Biochemist: The target is the LexA repressor from Candidatus Dojkabacteria: MSVTTSPVGFASPAEDVMERSLDLHELLVKHPAATFFVRVSGNQLAVKGIFTDDILIVDRSLKPTINSLIVAIIEGDFVLGYFNSFSKKDNLEVWGVVVSLIRENL

The starting minibinder is: SPENFARVEPVADFARVVRLLARRLGGSPDDEELRRELLRFLERNGAVVLRPAREARERAAAQ

Computed backbone of the complex, before any changes:
């Protein structure tokens, strides 16, 4: 992406920033106040294609469905798992629903 | 049992996350204004994730 150079005396850096901020909000964050980034630690979900150091985008405004990947709190620990994999006895508190995953190509 | 679940941790390397996000948006990693905007966004949201984890443990310990 190249920066559009304006003629001398023309300045619209706020307009350029606003366009990129708008794209960022639409592409990454639908609910900014409820959106959080977390890093996966552990390979317990590797068979499901989720690996340590993956970055997850979590939306705390969503309610989980049976197929949701969630972040939950169990005994004060933040854990990651599919909603349908938790036992009723786990006494879990759903913290947020994973909506996107970002990983390096390698 | 905690061993059966992966964990989530705070994001500590915002530069890595900014690079990954910039690539996903189709932008140049050399765009300093985009980089600053992403860093500002991540610092606000990343810091909040850290607080809920600490507050949950402190609240549980108080009971």
């Amino acid at each position: 992406m190249s920066v559009t150079t304006s003629p001398v005396g023309f300045a619209s850096p706020a307009e350029d920033v606003m366009e990129r901020s708008l794209d960022l909000h639409e592409l990454l964050v639908k609910h900014p106040a409820a959106t959080f980034f977390v890093r996966v630690s552990g390979n317990q979900l590797a068979v499901k294609g989720i690996f340590t150091d993956d970055i997850l985008i979590v939306d705390r405004s969503l309610k989980p469905t049976i197929n949701s990947l969630i972040v939950a709190i169990i005994e004060g620990d933040f854990v990651l798992g599919y909603f349908n994999s938790f036992s009723k006895k786990d006494n879990l508190e759903v913290w947020g629903v994973v909506v996107s995953l970002i990983r390096e190509n390698l | 049992s905690p061993e059966n679940f992966a964990r989530v941790e705070p994001v500590a390397d915002f530069a890595r996350v900014v690079r990954l996000l910039a690539r996903r948006l189709g932008g140049s990693p050399d765009d300093e204004e985009l980089r600053r905007e992403l860093l500002r966004f991540l610092e606000r949201n990343g810091a909040v994730v850290l607080r809920p984890a600490r507050e949950a443990r402190e609240r549980a310990a108080a009971q």

Structural biologist: Every structure and binding outcome here is predicted, and nothing is measured.

Biochemist: Is the binder predicted to tolerate E9D with V49L without losing affinity?

Structural biologist: Yes, predicted affinity is about unchanged, so the starting design remains the parent. Loop residue D9 keeps the backbone hydrogen bond to target R39 and trades packing for a salt bridge there. In helix 2, position 49 moves from target F36 to T35 and F37 as the pose shifts.

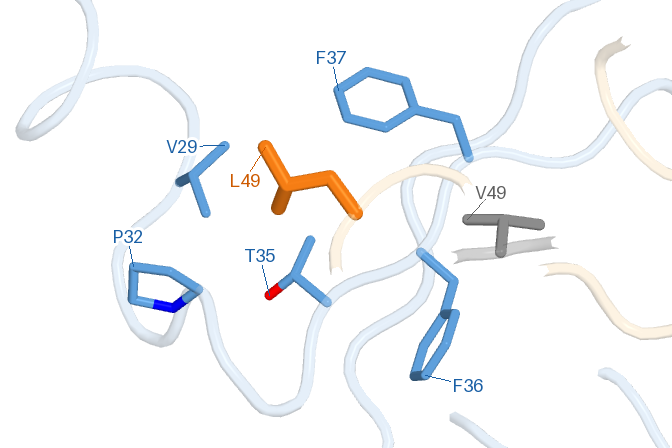
V49L near target T35, F36 and F37, with the old side chain gray, the new orange and target residues blue. Here and below, any dashes link polar atoms that lie close in one sampled model; some don't hold up in repeat predictions, and the text doesn't count them.

Biochemist: True or false: the E9P, N45H candidate is predicted to bind less tightly than the parent.

Structural biologist: True, predicted binding is far weaker, and no reliable pose emerges. Proline lacks an amide hydrogen, so it may break the backbone pairing with target R39, but its effect can't be separated from N45H.

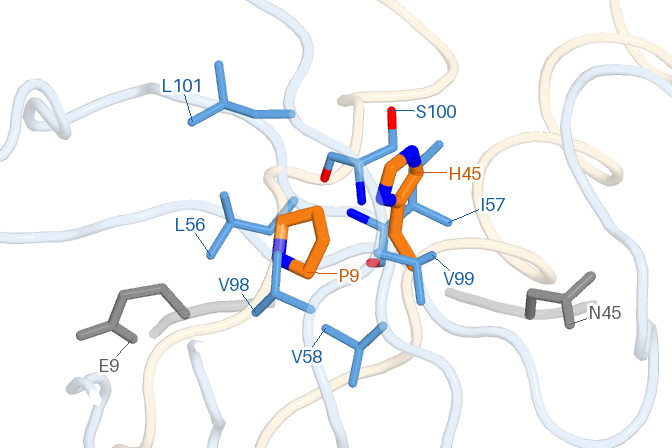
E9P and N45H overlaid on the parent's pose, with target I57, S100 and L101.

Biochemist: Should I worry that F5R with R23K might wreck binding?

Structural biologist: No, binding is predicted to improve, and this becomes the parent. The pose shifts, and loop residue R5 gives up contacts with target Q44 and V79 but forms a salt bridge to D90. Position 23 hardly engages the target either way, so the new charge pair is a plausible, unisolated cause.

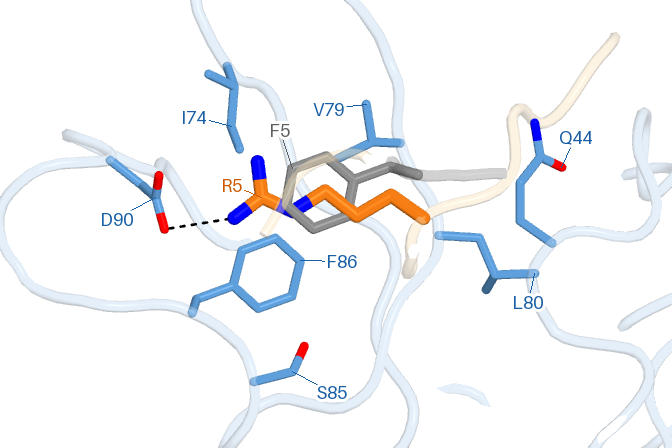
F5R with target Q44, V79, F86 and D90.

Biochemist: Is modelled binding worse or better with L50R?

Structural biologist: Neither, so the parent stays. This helix 2 position loses its packing against target V38, F78 and W95, and arginine finds no lasting partner. That packing appears dispensable.

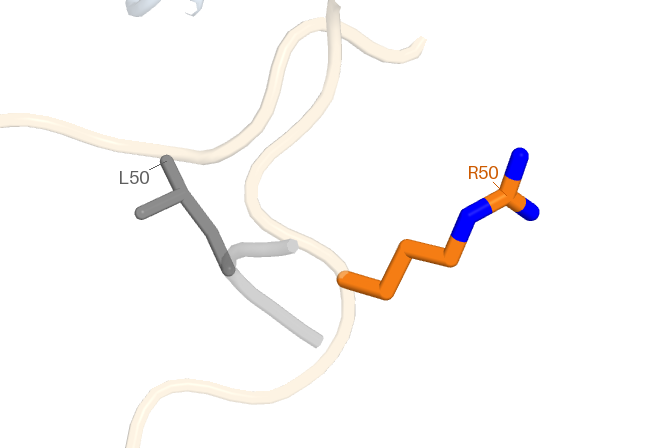
L50R, with the parent overlaid on the candidate's pose.

Biochemist: Tell me whether L38F gains or loses predicted affinity.

Structural biologist: It loses a great deal. L38 in helix 2 rests against target L24, whereas the candidate can't be placed reliably. The ring may be too bulky there.

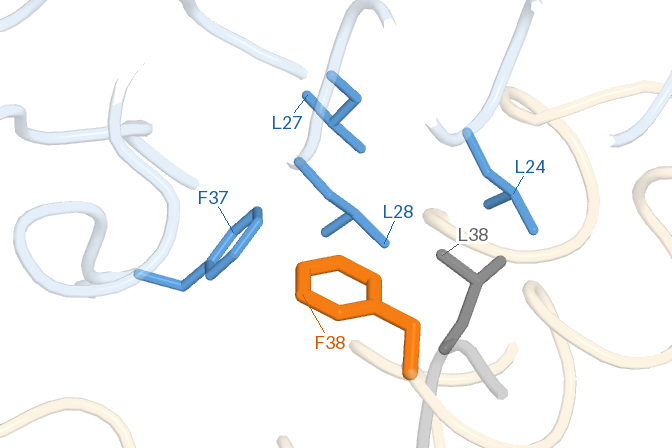
L38F overlaid on the parent's pose, near target L24, L28 and F37.

Biochemist: Is P52A expected to be tolerated without loss of affinity?

Structural biologist: Yes, predicted affinity even improves greatly, making this the parent. Proline has no stable target contact, while alanine lies against target W95. Binder N45 also gains hydrogen bonds to the backbone of target T35 and F37. Removing proline probably lets helix 2 form more regularly and settle against the target.

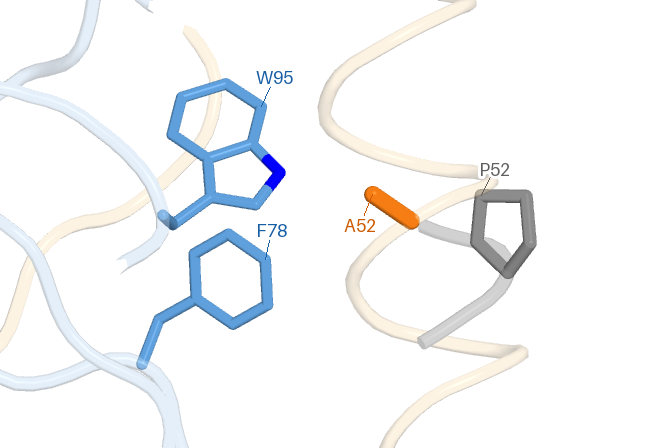
P52A with target F78 and W95.

Biochemist: True or false: R16H with L42D weakens predicted binding.

Structural biologist: True, severely. In helix 1, histidine loses arginine's salt bridge to target E104 and hydrogen bond to the D53 backbone. In helix 2, aspartate loses leucine's hydrophobic contact with target F37. Either loss could be responsible.

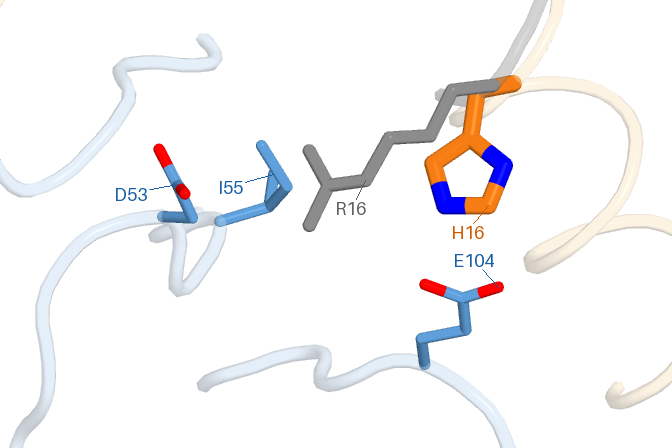
R16H with target D53, I55 and E104.

Biochemist: I'm worried A60I might hurt binding. Should I be?

Structural biologist: Yes, binding is predicted to worsen sharply. Both side chains, near the end of helix 2, touch target E75, so the contacts don't explain the drop.

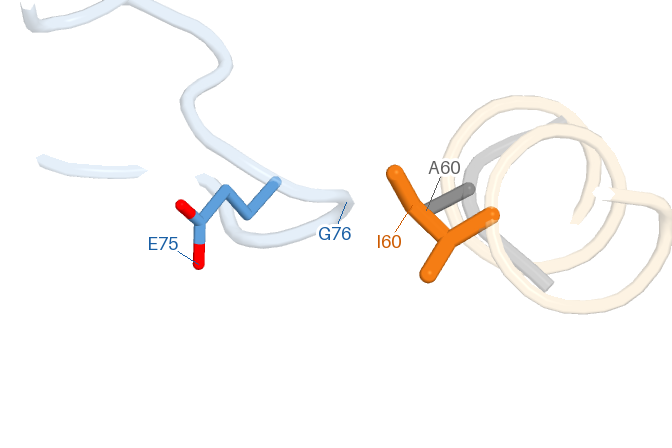
A60I with target E75 and G76.

Biochemist: Is predicted binding worse or better with L25I and N45L?

Structural biologist: Far worse. Binder N45 hydrogen-bonds to the backbone of target T35, F36 and F37, which leucine's side chain cannot do. In helix 1, position 25 moves from target L24 and H25 to L27 and L28. I suspect the lost hydrogen bonds, though both mutations may contribute.

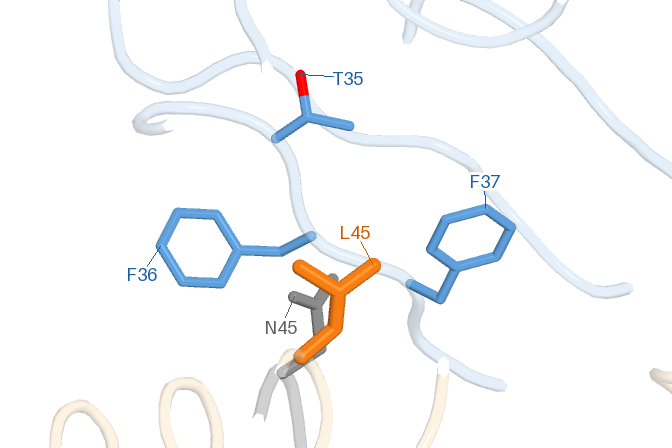
N45L with target T35, F36 and F37.

Biochemist: Tell me whether V17I gains or loses computed affinity.

Structural biologist: It loses computed affinity. This helix 1 position still touches target I55, but neighboring binder R16 loses its hydrogen bond to target D53. The extra carbon may nudge the helix outward.

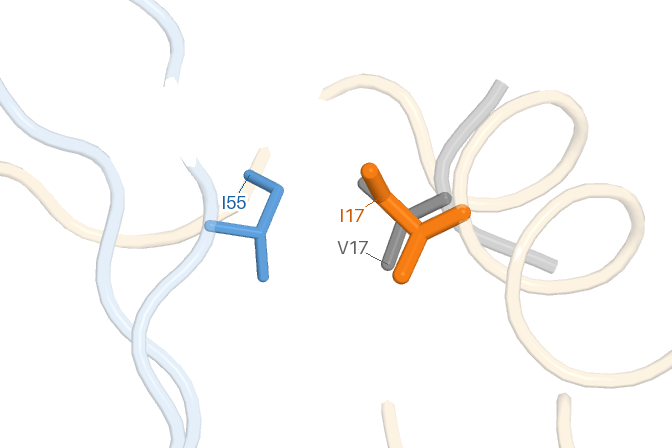
V17I with target I55.

Biochemist: Is E3F with L25I tolerated in the predictions?

Structural biologist: Yes, predicted affinity is about the same, and the parent stays. Loop position 3 only grazes target Q44 either way, and I25 keeps contact with target L24. This points toward N45L as the problem in the earlier pair.

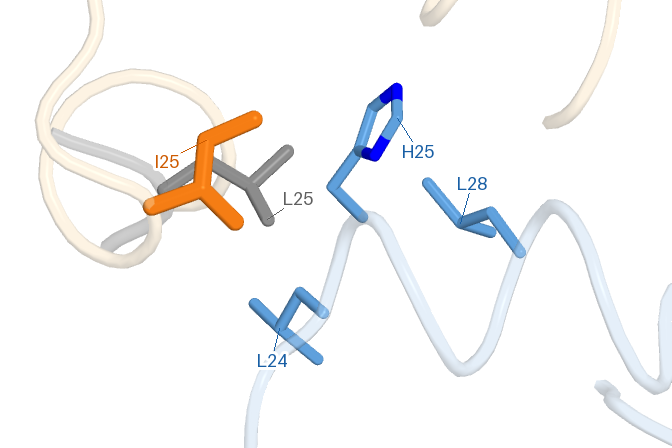
L25I with target L24, H25 and L28.

Biochemist: True or false: A56K is expected to bind less tightly than the parent.

Structural biologist: True, by a wide margin. Alanine sits against target I73 and G76. Lysine keeps I73 and gains a salt bridge to target E93, but binder N45, A52 and A60 all lose contacts. The long side chain probably unseats helix 2.

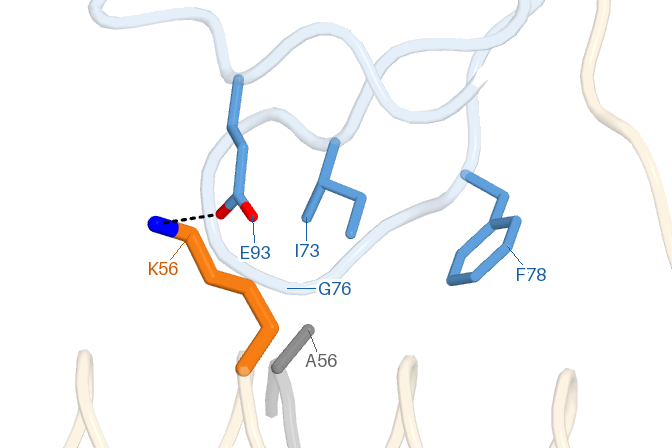
A56K with target I73, G76 and E93.

Biochemist: Should I be concerned about V8F with A52M?

Structural biologist: Yes, predicted binding is much worse, with no trustworthy pose. Loop residue V8 fits among target V38, V71, F78 and L80, while binder A52 meets target W95. Extra bulk could crowd either site.

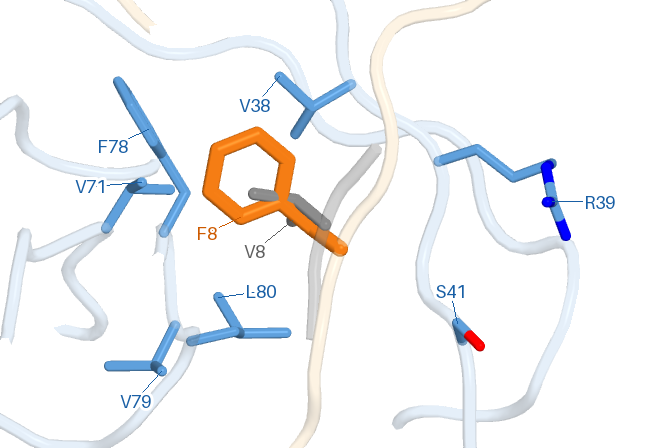
V8F with target V38, V71, F78 and L80.

Biochemist: Is computed binding worse or better with A6Q and N45Q?

Structural biologist: Better, and this becomes the parent. Loop residue Q6 keeps alanine's backbone pairing with target L80 and adds packing and hydrogen bonds around target S41, Q44 and L45. Binder Q45 bonds to the backbone of target P32, A33 and T35, instead of T35 through F37. Glutamine's reach may suit both sites, but neither mutation is isolated.

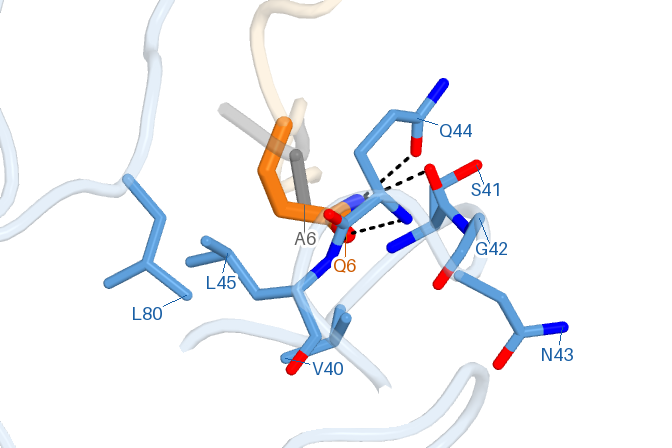
A6Q with target S41, Q44, L45 and L80.

Biochemist: Tell me whether V49R gains or loses modelled affinity.

Structural biologist: It loses heavily. Valine lies against target F36 and W95, while arginine touches F78 instead, and binder Q45, A52 and A56 lose contacts. This aromatic patch seems to want a hydrophobic partner, consistent with the earlier tolerance of leucine.

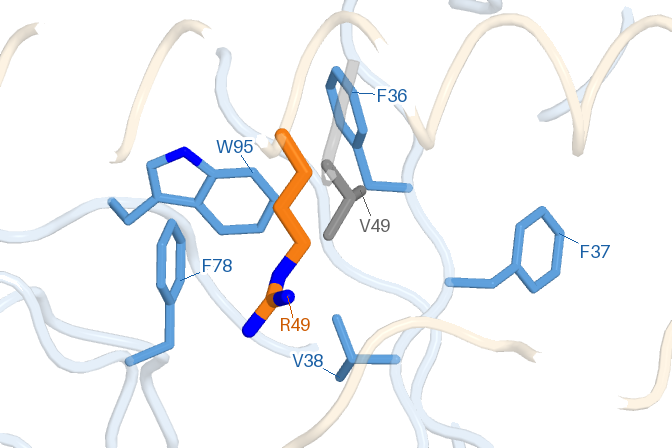
V49R with target F36, F78 and W95.

Biochemist: Is R19K with A52L tolerated without loss of predicted affinity?

Structural biologist: No, predicted affinity falls steeply. Helix 1 positions 19 and 16 both lose their salt bridges to target E104. Binder L52 still touches target W95, though it may crowd the site. The blame can't be divided.

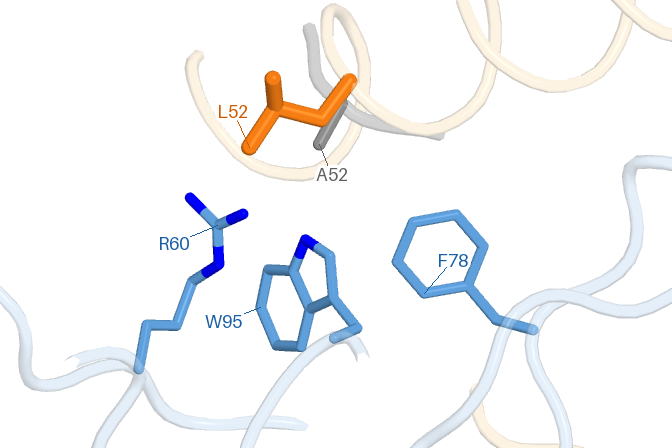
A52L with target F78 and W95.

Biochemist: True or false: E37R with F41Y weakens modelled binding.

Structural biologist: False, modelled binding is roughly equal, so the parent stays. In helix 2, position 37 only brushes the target either way. Tyrosine keeps phenylalanine's packing against target P32 and F37, losing L24 but adding a hydrogen bond to the P32 backbone.

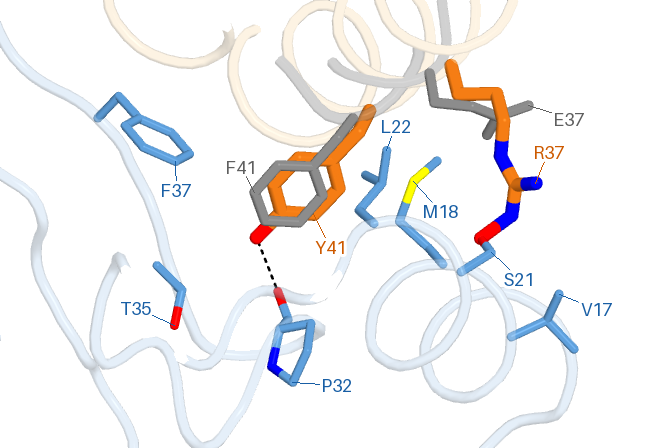
F41Y and E37R with target S21, L22, P32 and F37.

Biochemist: Which design is best overall?

Structural biologist: The one carrying F5R, A6Q, N45Q and P52A, predicted to bind far better than the start, with a confidently modelled interface: SPENRQRVEPVADFARVVRLLAKRLGGSPDDEELRRELLRFLERQGAVVLRAAREARERAAAQ

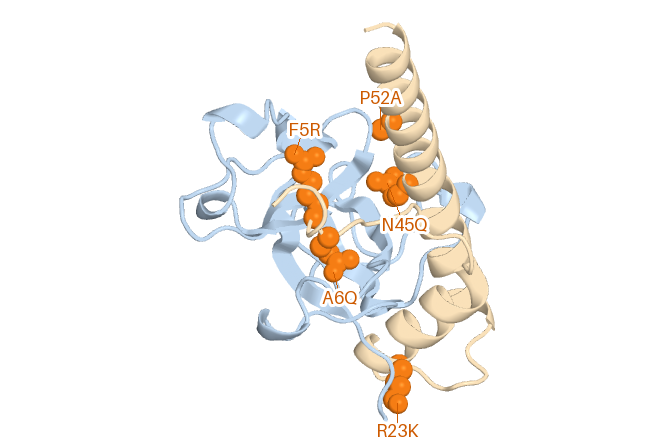
The final complex, with the target pale blue, the binder pale orange and mutated side chains as orange spheres.

Biochemist: What does this target want from a binder?

Structural biologist: The predictions favor a binder loop whose backbone pairs with target R39, S41, F78 and L80, with V8 in the hydrophobic pocket, R5 near acidic residues and Q6 supplying hydrogen bonds. On helix 1, they favor arginines at 16 and 19 facing target E104, and valine at 17.

On helix 2, they favor an aromatic residue at 41 and leucine at 42 against target F37, an amide at 45 for the target backbone, a hydrophobic residue at 49, and alanines at 52, 56 and 60.

They disfavor proline at 52, arginine at 49, and the larger side chains tried at 17, 38, 56 and 60. Paired mutations also caution against proline at 9, charge at 42 and bulk at 8 or 52.